# Mutation Steps on a Minibinder for a Brassica Reverse Transcriptase Zinc-Binding Domain Protein

The target is a reverse transcriptase zinc-binding domain-containing protein from Brassica.

Target sequence: MAESRNHLFFECPYSWNVWTEIAAKCNLSPNQSWDQILLDLQALRCCRPQKLLSILACQCVIYLLWTERNNRLHRQIFRPPDSVTSSVSGTIRSKIAALRDQPRLSSSMFAIWLA

Starting binder, the first parent sequence: DPIKEFIYIFRAFLNPIYSRAHNDKQKKAVKKALDALEEAPEKADDDDEEAEEKLEEAALAALIYLFEIFFEQ

Computed backbone of the complex, before any changes:
Amino acid sequence: MAESRNHLFFECPYSWNVWTEIAAKCNLSPNQSWDQILLDLQALRCCRPQKLLSILACQCVIYLLWTERNNRLHRQIFRPPDSVTSSVSGTIRSKIAALRDQPRLSSSMFAIWLA
Amino acid sequence: DPIKEFIYIFRAFLNPIYSRAHNDKQKKAVKKALDALEEAPEKADDDDEEAEEKLEEAALAALIYLFEIFFEQ
């Protein structure tokens, strides 16, 4: 089952294109194995905020790919991978901006995702 | 407190998924992820490195739960 999920998620050209763009923002080498991505996330030698943001970005990718699959079933609308990648960045910025008690932290996280 | 702010962000991603889940198995899995984030160590131990490590572990566990549910269907 884990191998099947790896093939469906990372060997699908659509999902792969979305993942490689997001991995670049997280300074991760692209990978076709979920187990290896988890190991790479744990092995990141950046500061804790950057690691947590990388994990958040992975959650966001999974969520938006799930949403895209549901949209295909409901509305038969297919977006190009670049549109989904932009949605990931926008969603992350939106969630960070919702941090009303920590404006400095939100600015730091925005800087990563504006580049 | 950066730890609590990250818990807030991770929960902000998971709460809409919980509301939109289509069956009890998906709701339970998202709930387990939310609970894992709440159980991450607080900074009350005055060891930020250990608290951040525990939050990191909880966030990775949450990621695994989400992947299991949305791509096992």

All structures and all changes in binding described here are computed predictions, not measurements.

## Step 1: L66I with Q73G

Is L66I together with Q73G a neutral change as far as binding goes?

Prediction: Yes, roughly neutral, so the parent sequence stays as it is. Binder L66, on helix 3, lies against target Q59; I66 touches Q59 and I62 only lightly. Q73, in the end loop, has a faint contact with target R69, and G73 has none that lasts. Leucine and isoleucine are similar in size and equally nonpolar, which may be why so little changes.

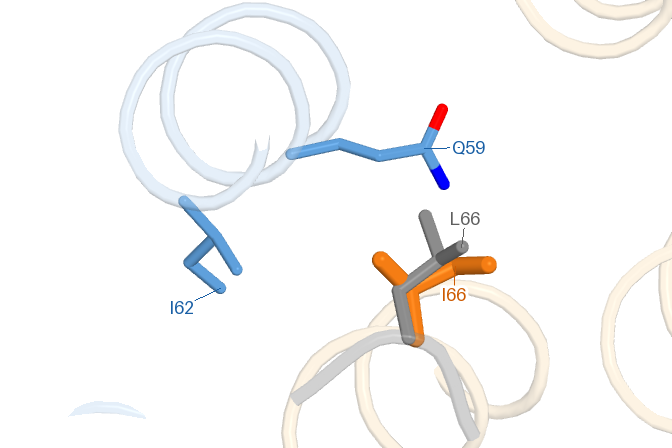
Close-up of L66I with target residues Q59 and I62; the old side chain is gray, the new one orange and the target's residues blue. Each close-up shows one of several predicted models, with close polar atoms joined by dashes; the text goes by what most predictions agree on, which may be fewer bonds.

## Step 2: E52D with L66I

Which direction does the affinity for the target move with E52D plus L66I?

Prediction: Downward, plainly, and the parent sequence is kept. On helix 3, binder E52 rests on target R48. D52 still does, and adds a salt bridge to it, while I66 keeps the Q59 contact. Elsewhere, binder F6 loses P49 and binder F10 loses L52, though H22 gains a hydrogen bond to N70. The local contacts don't explain the predicted drop, and the pair doesn't show which mutation is responsible.

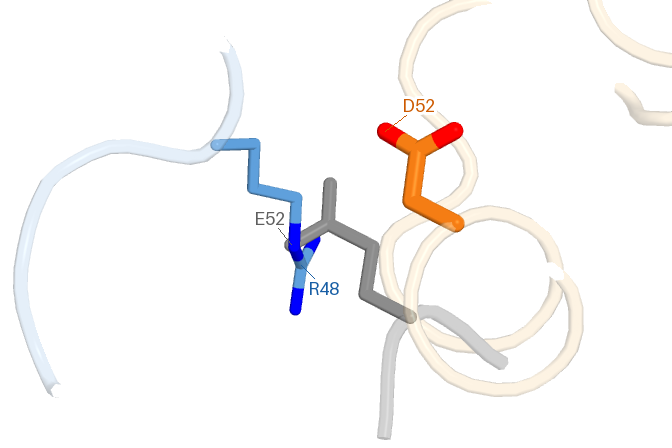
Close-up of E52D with target residue R48.

## Step 3: F10I

Classify the effect of F10I on binding to the target as increased, decreased, or unchanged.

Prediction: Decreased, plainly; the parent sequence carries on without it. Binder F10, on helix 1, covers target L52, I55, L56 and Q59. I10 keeps only Q59. The likely reason is size: isoleucine is smaller than phenylalanine and covers less of this nonpolar patch. Nearby, F6 also loses P49 and I9 loses L56.

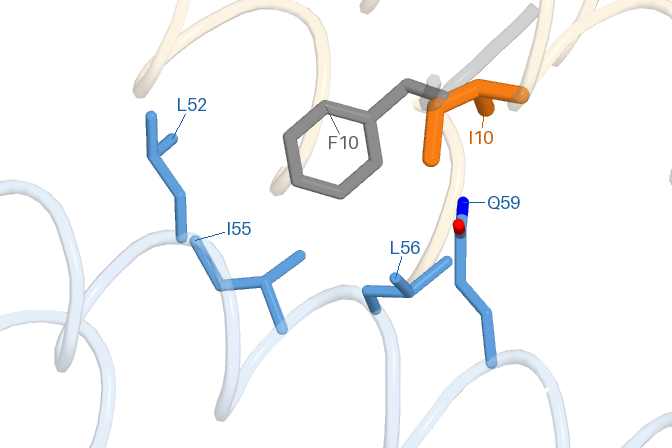
Close-up of F10I with target residues L52, I55, L56 and Q59.

## Step 4: F70L with E72Q

If you can, please tell me: with the F70L and E72Q variant, does the binder become less sticky toward the target?

Prediction: No, it stays about equally sticky, and the parent sequence is unchanged. Binder F70, near the end of helix 3, sits on target W66, and its backbone hydrogen-bonds to R69. L70 keeps W66 but loses the backbone bond. E72 only grazes R5, and Q72 has no lasting contact. Leucine is still nonpolar, so it may suit W66 well enough here. Binder F71 also trades R5 for W66.

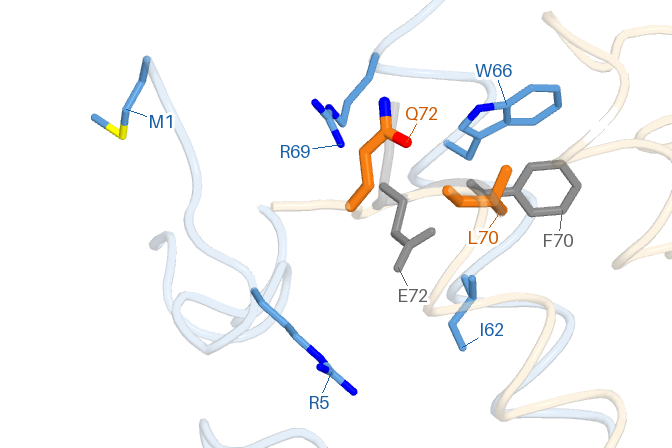
Close-up of F70L and E72Q with target residues M1, R5, I62, W66 and R69.

## Step 5: E56R

Is E56R a neutral change as far as binding goes?

Prediction: No, it's detrimental, and by a wide margin; the parent sequence keeps E56. That glutamate, on helix 3, forms salt bridges with target R48 and K51. With R56 the model gives no dependable placement of the binder, so the new contacts can't be read. The probable cause is charge: arginine puts a positive group where the target is already positive.

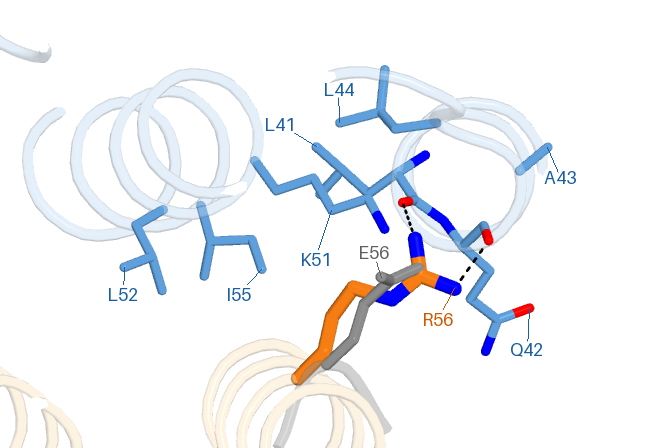
Close-up of E56R with target residues L41, Q42, A43, L44, K51, L52 and I55.

## Step 6: F10E with L63V

Which direction does the affinity for the target move with F10E plus L63V?

Prediction: Nowhere much; it stays about level, and the parent sequence stands. On helix 1, E10 gives up the contacts of F10 with target L52, I55 and L56, but gains a salt bridge with K95 and a hydrogen bond to Q59. On helix 3, V63 keeps C58 and Q59, loses W34 and I62, and picks up I55. The new charge pairing may offset the lost nonpolar contact, though the two mutations aren't separated.

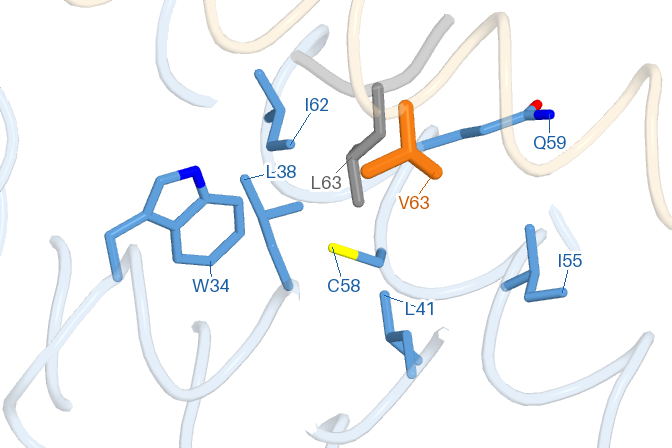
Close-up of L63V with target residues W34, L38, L41, I55, C58, Q59 and I62.

## Step 7: E68A with E72D

Classify the effect of E68A plus E72D on binding to the target as increased, decreased, or unchanged.

Prediction: Unchanged, or nearly so, and neither mutation is carried forward. Both glutamates are on helix 3, where each only brushes target R5. A68 and D72 make no lasting contact at all. Since the original side chains contribute so little contact, there is probably little to lose.

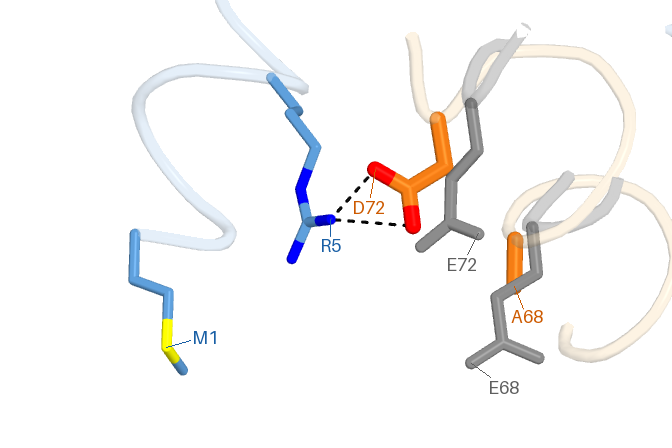
Close-up of E72D and E68A with target residues M1 and R5.

## Step 8: P2E

If you can, please tell me: with the P2E variant, does the binder become less sticky toward the target?

Prediction: No, it becomes plainly stickier, and P2E joins the parent sequence. Binder P2, in the leading loop, has no lasting contact. E2 lies against target Q102 and forms a salt bridge with R104. Opposite charges attract, which likely accounts for the predicted gain, even though binder I9 loses its contact with L56.

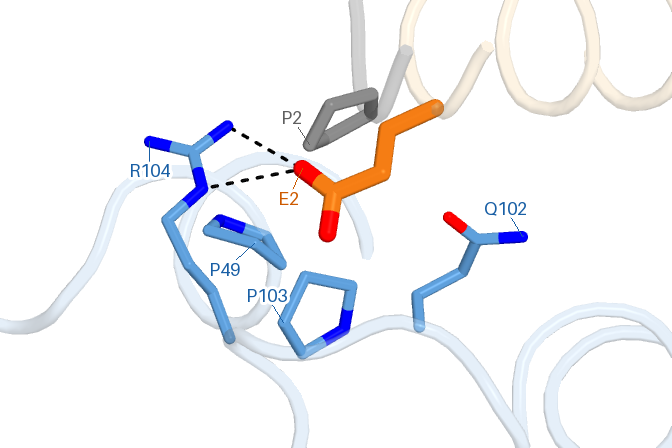
Close-up of P2E with target residues P49, Q102, P103 and R104.

## Step 9: I3D with A12D

Is I3D together with A12D a neutral change as far as binding goes?

Prediction: No, it's beneficial, plainly so, and both mutations join P2E in the parent sequence. Position 3, in the leading loop, has no lasting contact before or after. On helix 1, A12 just grazes target K95, whereas D12 forms a salt bridge with it. That charge pairing is a plausible source of the gain, but the pair doesn't isolate it. The binder also shifts on the target: E2 loses its salt bridge with R104, F6 moves from P49 and L52 to Q102, and the backbone of I9 hydrogen-bonds to K95.

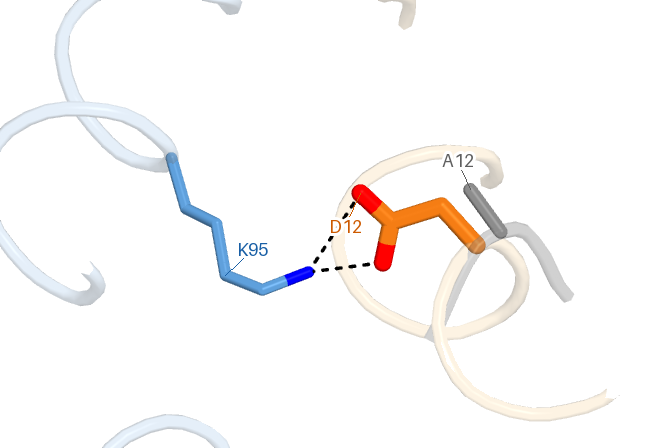
Close-up of A12D with target residue K95.

## Step 10: F10I with F70L

Which direction does the affinity for the target move with F10I plus F70L?

Prediction: Downward, by a large amount; the parent sequence is retained. On helix 1, I10 loses target L52 and I55, keeps L56 and the backbone hydrogen bond to Q59, and now touches Q59 as well. On helix 3, L70 keeps target I62 and W66 but loses the target's own F10, which F70 reaches in this parent. Both replacements are smaller and lack a ring, a likely handicap, but their shares can't be told apart here.

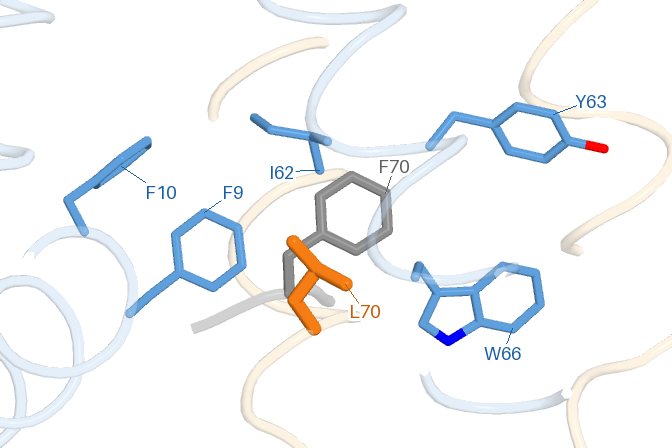
Close-up of F70L with target residues F9, F10, I62, Y63 and W66.

## Step 11: E56K

Classify the effect of E56K on binding to the target as increased, decreased, or unchanged.

Prediction: Decreased, and heavily; E56 remains in the parent sequence. The salt bridges from helix 3 to target R48 and K51 disappear. K56 instead hydrogen-bonds to the backbone of Q42 and touches I55. The binder shifts, and its A44 and D46 lose their contacts with Q102. As with arginine at this position, positive charge facing positive charge is the likely problem.

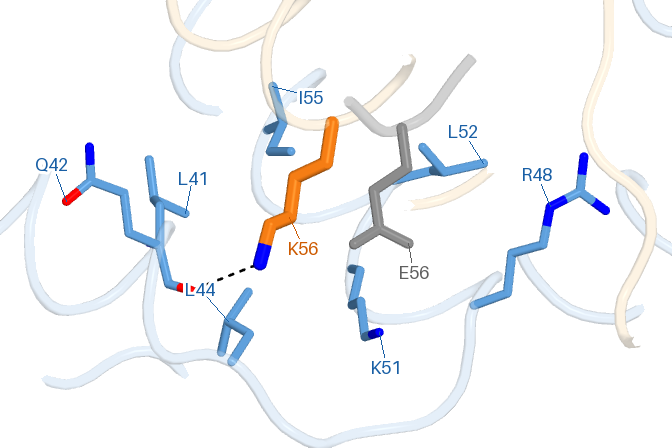
Close-up of E56K with target residues L41, Q42, L44, R48, K51, L52 and I55.

## Step 12: F6L

If you can, please tell me: with the F6L variant, does the binder become less sticky toward the target?

Prediction: Yes, far less sticky, so the parent sequence keeps F6. This leading-loop phenylalanine lies on target Q102. L6 leaves it for L52, L99 and L105, and the binder shifts, with K4 losing A98 and both A44 and D46 losing Q102. Leucine has no aromatic ring, which may matter here, but its new nonpolar contacts look favorable and don't explain so large a predicted loss.

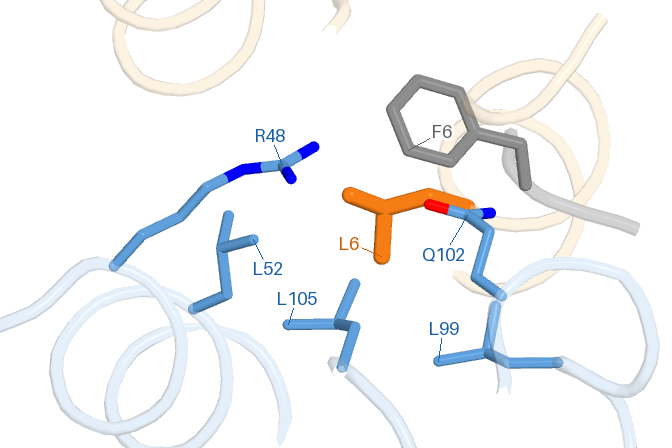
Close-up of F6L with target residues R48, L52, L99, Q102 and L105.

## Step 13: D45E

Is D45E a neutral change as far as binding goes?

Prediction: No, it's detrimental, strongly so, and the parent sequence keeps D45. In its loop, D45 only skims target D101 and Q102; E45 makes no lasting contact. The binder shifts, and K4 loses A98, F6 loses Q102 and F10 loses L52. The charge is the same, so the longer side chain may be what disturbs the fit, but the contacts at this position are too slight to explain the size of the drop.

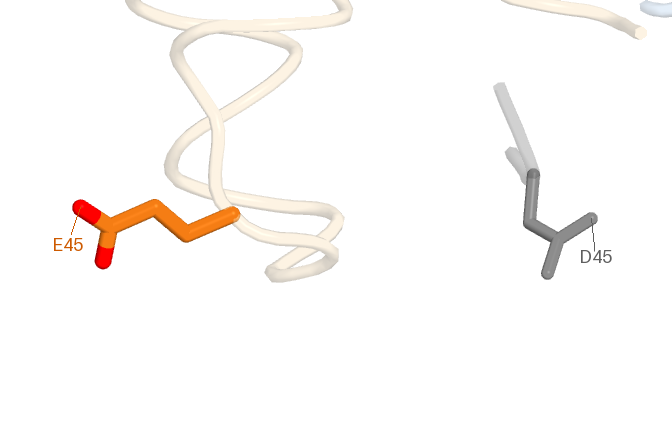
Close-up of D45E, with the old binder laid onto the new pose and no target residue close enough to be drawn.

## Step 14: F6M with L60M

Which direction does the affinity for the target move with F6M plus L60M?

Prediction: Downward, and far; the parent sequence holds. In the leading loop, M6 swaps target Q102 for L52 and M109. On helix 3, M60 keeps Q42 and adds L38, L41 and I55. The binder shifts, losing the contact of K4 with A98 and the backbone hydrogen bonds of I9 to K95 and F10 to Q59. Losing the ring at position 6 may hurt, as it may with leucine, but this pair can't confirm it.

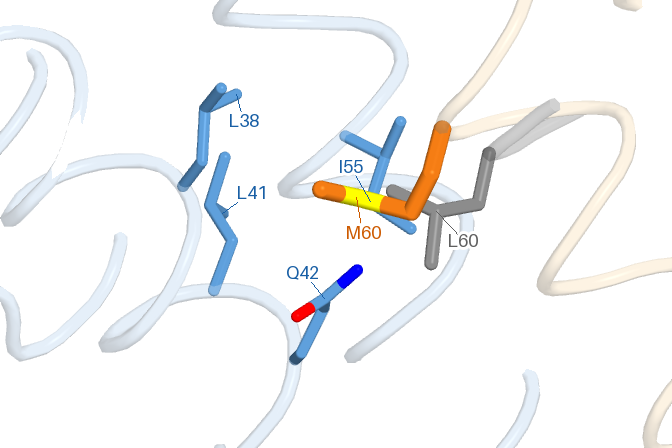
Close-up of L60M with target residues L38, L41, Q42 and I55.

## Step 15: F6M with F13Y

Classify the effect of F6M plus F13Y on binding to the target as increased, decreased, or unchanged.

Prediction: Decreased, by a wide margin, and neither mutation is kept. M6 again leaves target Q102, this time for L52, L99, L105 and M109. On helix 1, Y13 holds on to Q59, C60, Y63 and K95 but loses T91. The binder shifts, and I17 loses W66. Tyrosine's added polar group may be unwelcome in this largely nonpolar spot, yet the blame can't be divided between the two mutations.

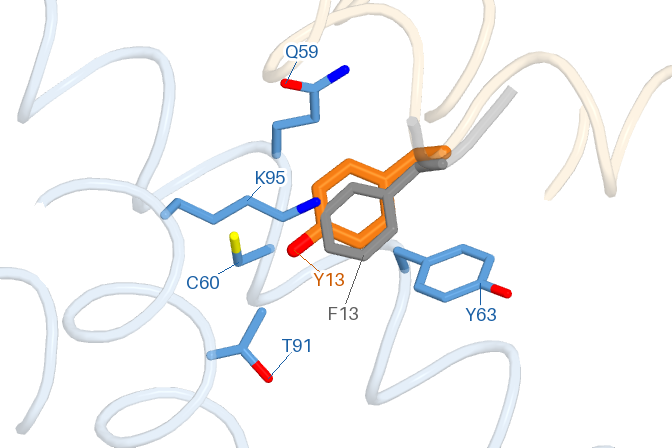
Close-up of F13Y with target residues Q59, C60, Y63, T91 and K95.

## Step 16: E72M

If you can, please tell me: with the E72M variant, does the binder become less sticky toward the target?

Prediction: Yes, plainly less sticky, and the parent sequence keeps E72. Neither side chain has a lasting contact from this place on helix 3, so the change at the site itself explains little. Nearby, binder F71 loses the target's F10, and Q73 loses its hydrogen bond to N6. A nonpolar methionine that finds no nonpolar partner may simply be a poor fit.

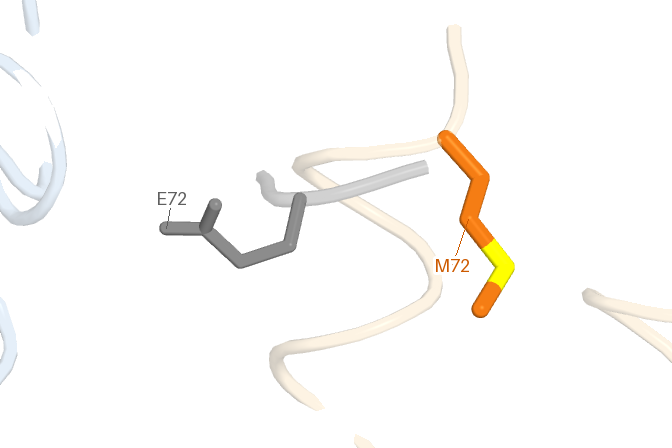
Close-up of E72M, with the old binder laid onto the new pose and no target residue close enough to be drawn.

## Step 17: F70L

Is F70L, on its own, a neutral change as far as binding goes?

Prediction: No, it's detrimental, by a large amount; F70 stays in the parent sequence. On helix 3, L70 keeps target I62 and W66 but loses the target's F10. Further off, binder F6 loses Q102 and binder F10 loses L52. The missing aromatic ring is a likely cause. In the starting sequence F70 doesn't reach the target's F10, which may be why leucine costs little there alongside E72Q.

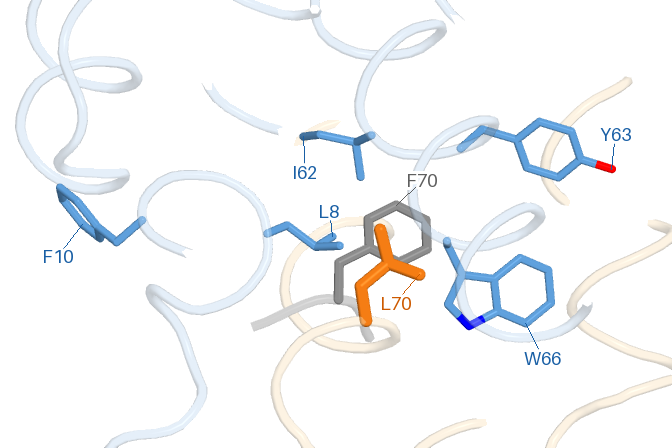
Close-up of F70L with target residues L8, F10, I62, Y63 and W66.

## Step 18: F13Y

Which direction does the affinity for the target move with F13Y alone?

Prediction: Downward, plainly, and the parent sequence keeps F13. On helix 1, Y13 stays against target Y63, T91 and K95 and gains a hydrogen bond to T91, but loses Q59 and C60. The new bond doesn't appear to repay the cost of placing a polar group in this mostly nonpolar spot. At the far end of helix 3, F71 also loses W34 and the target's F10.

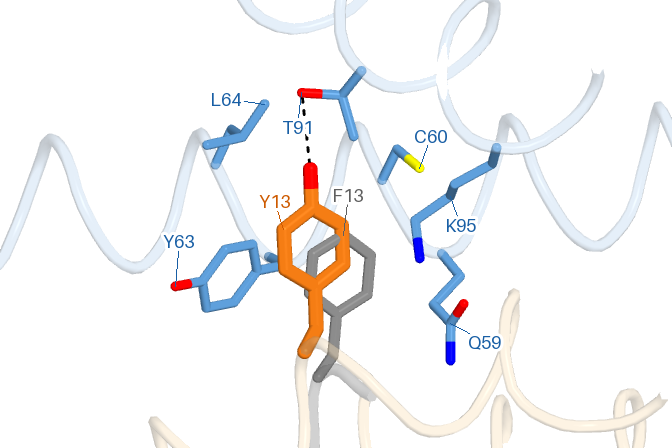
Close-up of F13Y with target residues Q59, C60, Y63, L64, T91 and K95.

## Step 19: E5L

Classify the effect of E5L on binding to the target as increased, decreased, or unchanged.

Prediction: Decreased, plainly, so E5 stays. In the leading loop, E5 has no lasting contact, while L5 rests on target L99 and Q102. The binder shifts: E2 and D3 gain salt bridges with R104 and R48, but K4 loses A98, F6 loses Q102 and the backbone of I9 loses K95. Nonpolar leucine may pull the loop into a less favorable arrangement, though the contacts alone don't settle it.

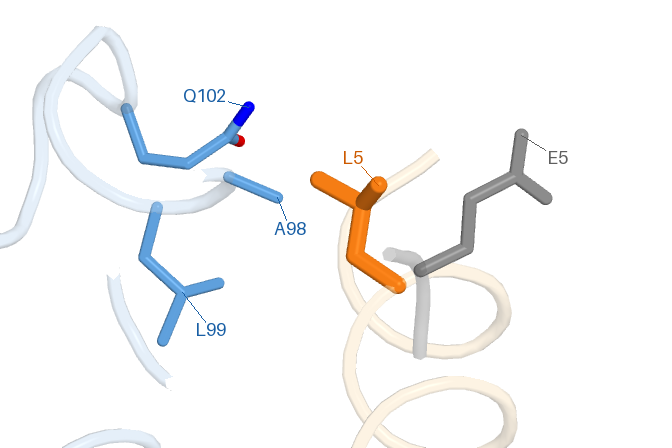
Close-up of E5L, with the old binder laid onto the new pose and target residues A98, L99 and Q102.

## The Best Design

The best design is the parent sequence from step 9, carrying P2E, I3D and A12D. It is predicted to bind far better than the starting sequence.

Final binder: DEDKEFIYIFRDFLNPIYSRAHNDKQKKAVKKALDALEEAPEKADDDDEEAEEKLEEAALAALIYLFEIFFEQ

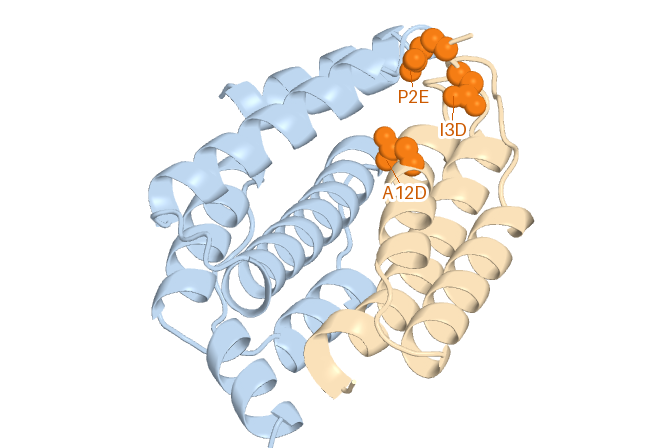
The whole final complex, with the target pale blue, the binder pale orange and the side chains that differ from the start shown as orange spheres.

## What This Target Wants from a Binder

The predictions favor negative charge facing the target's basic residues. E56 answers R48 and K51, and both positive replacements are predicted to do great harm. D12 pairs with K95, though its benefit is known only together with I3D. P2E is predicted to help on its own, but its salt bridge with R104 is gone after the next shift, when D46 and D47 hold that arginine.

They also favor aromatic side chains at several positions. F10 covers L52, I55 and L56, and isoleucine is a poor substitute; glutamate holds level in the starting sequence, but only alongside L63V. F13 is best left without tyrosine's polar group. F70 matters most once it reaches the target's F10. F6 belongs against Q102: leucine fails there alone, and methionine fails in both pairs tried.

What to avoid is positive charge at position 56, and nonpolar side chains at positions 5 and 72, where E5L and E72M are both predicted to weaken binding. D45 is best left alone, since even glutamate is predicted to cost a great deal, for reasons the contacts leave open. Extra contacts are no guarantee: several mutations here gain them and are still predicted to bind less well.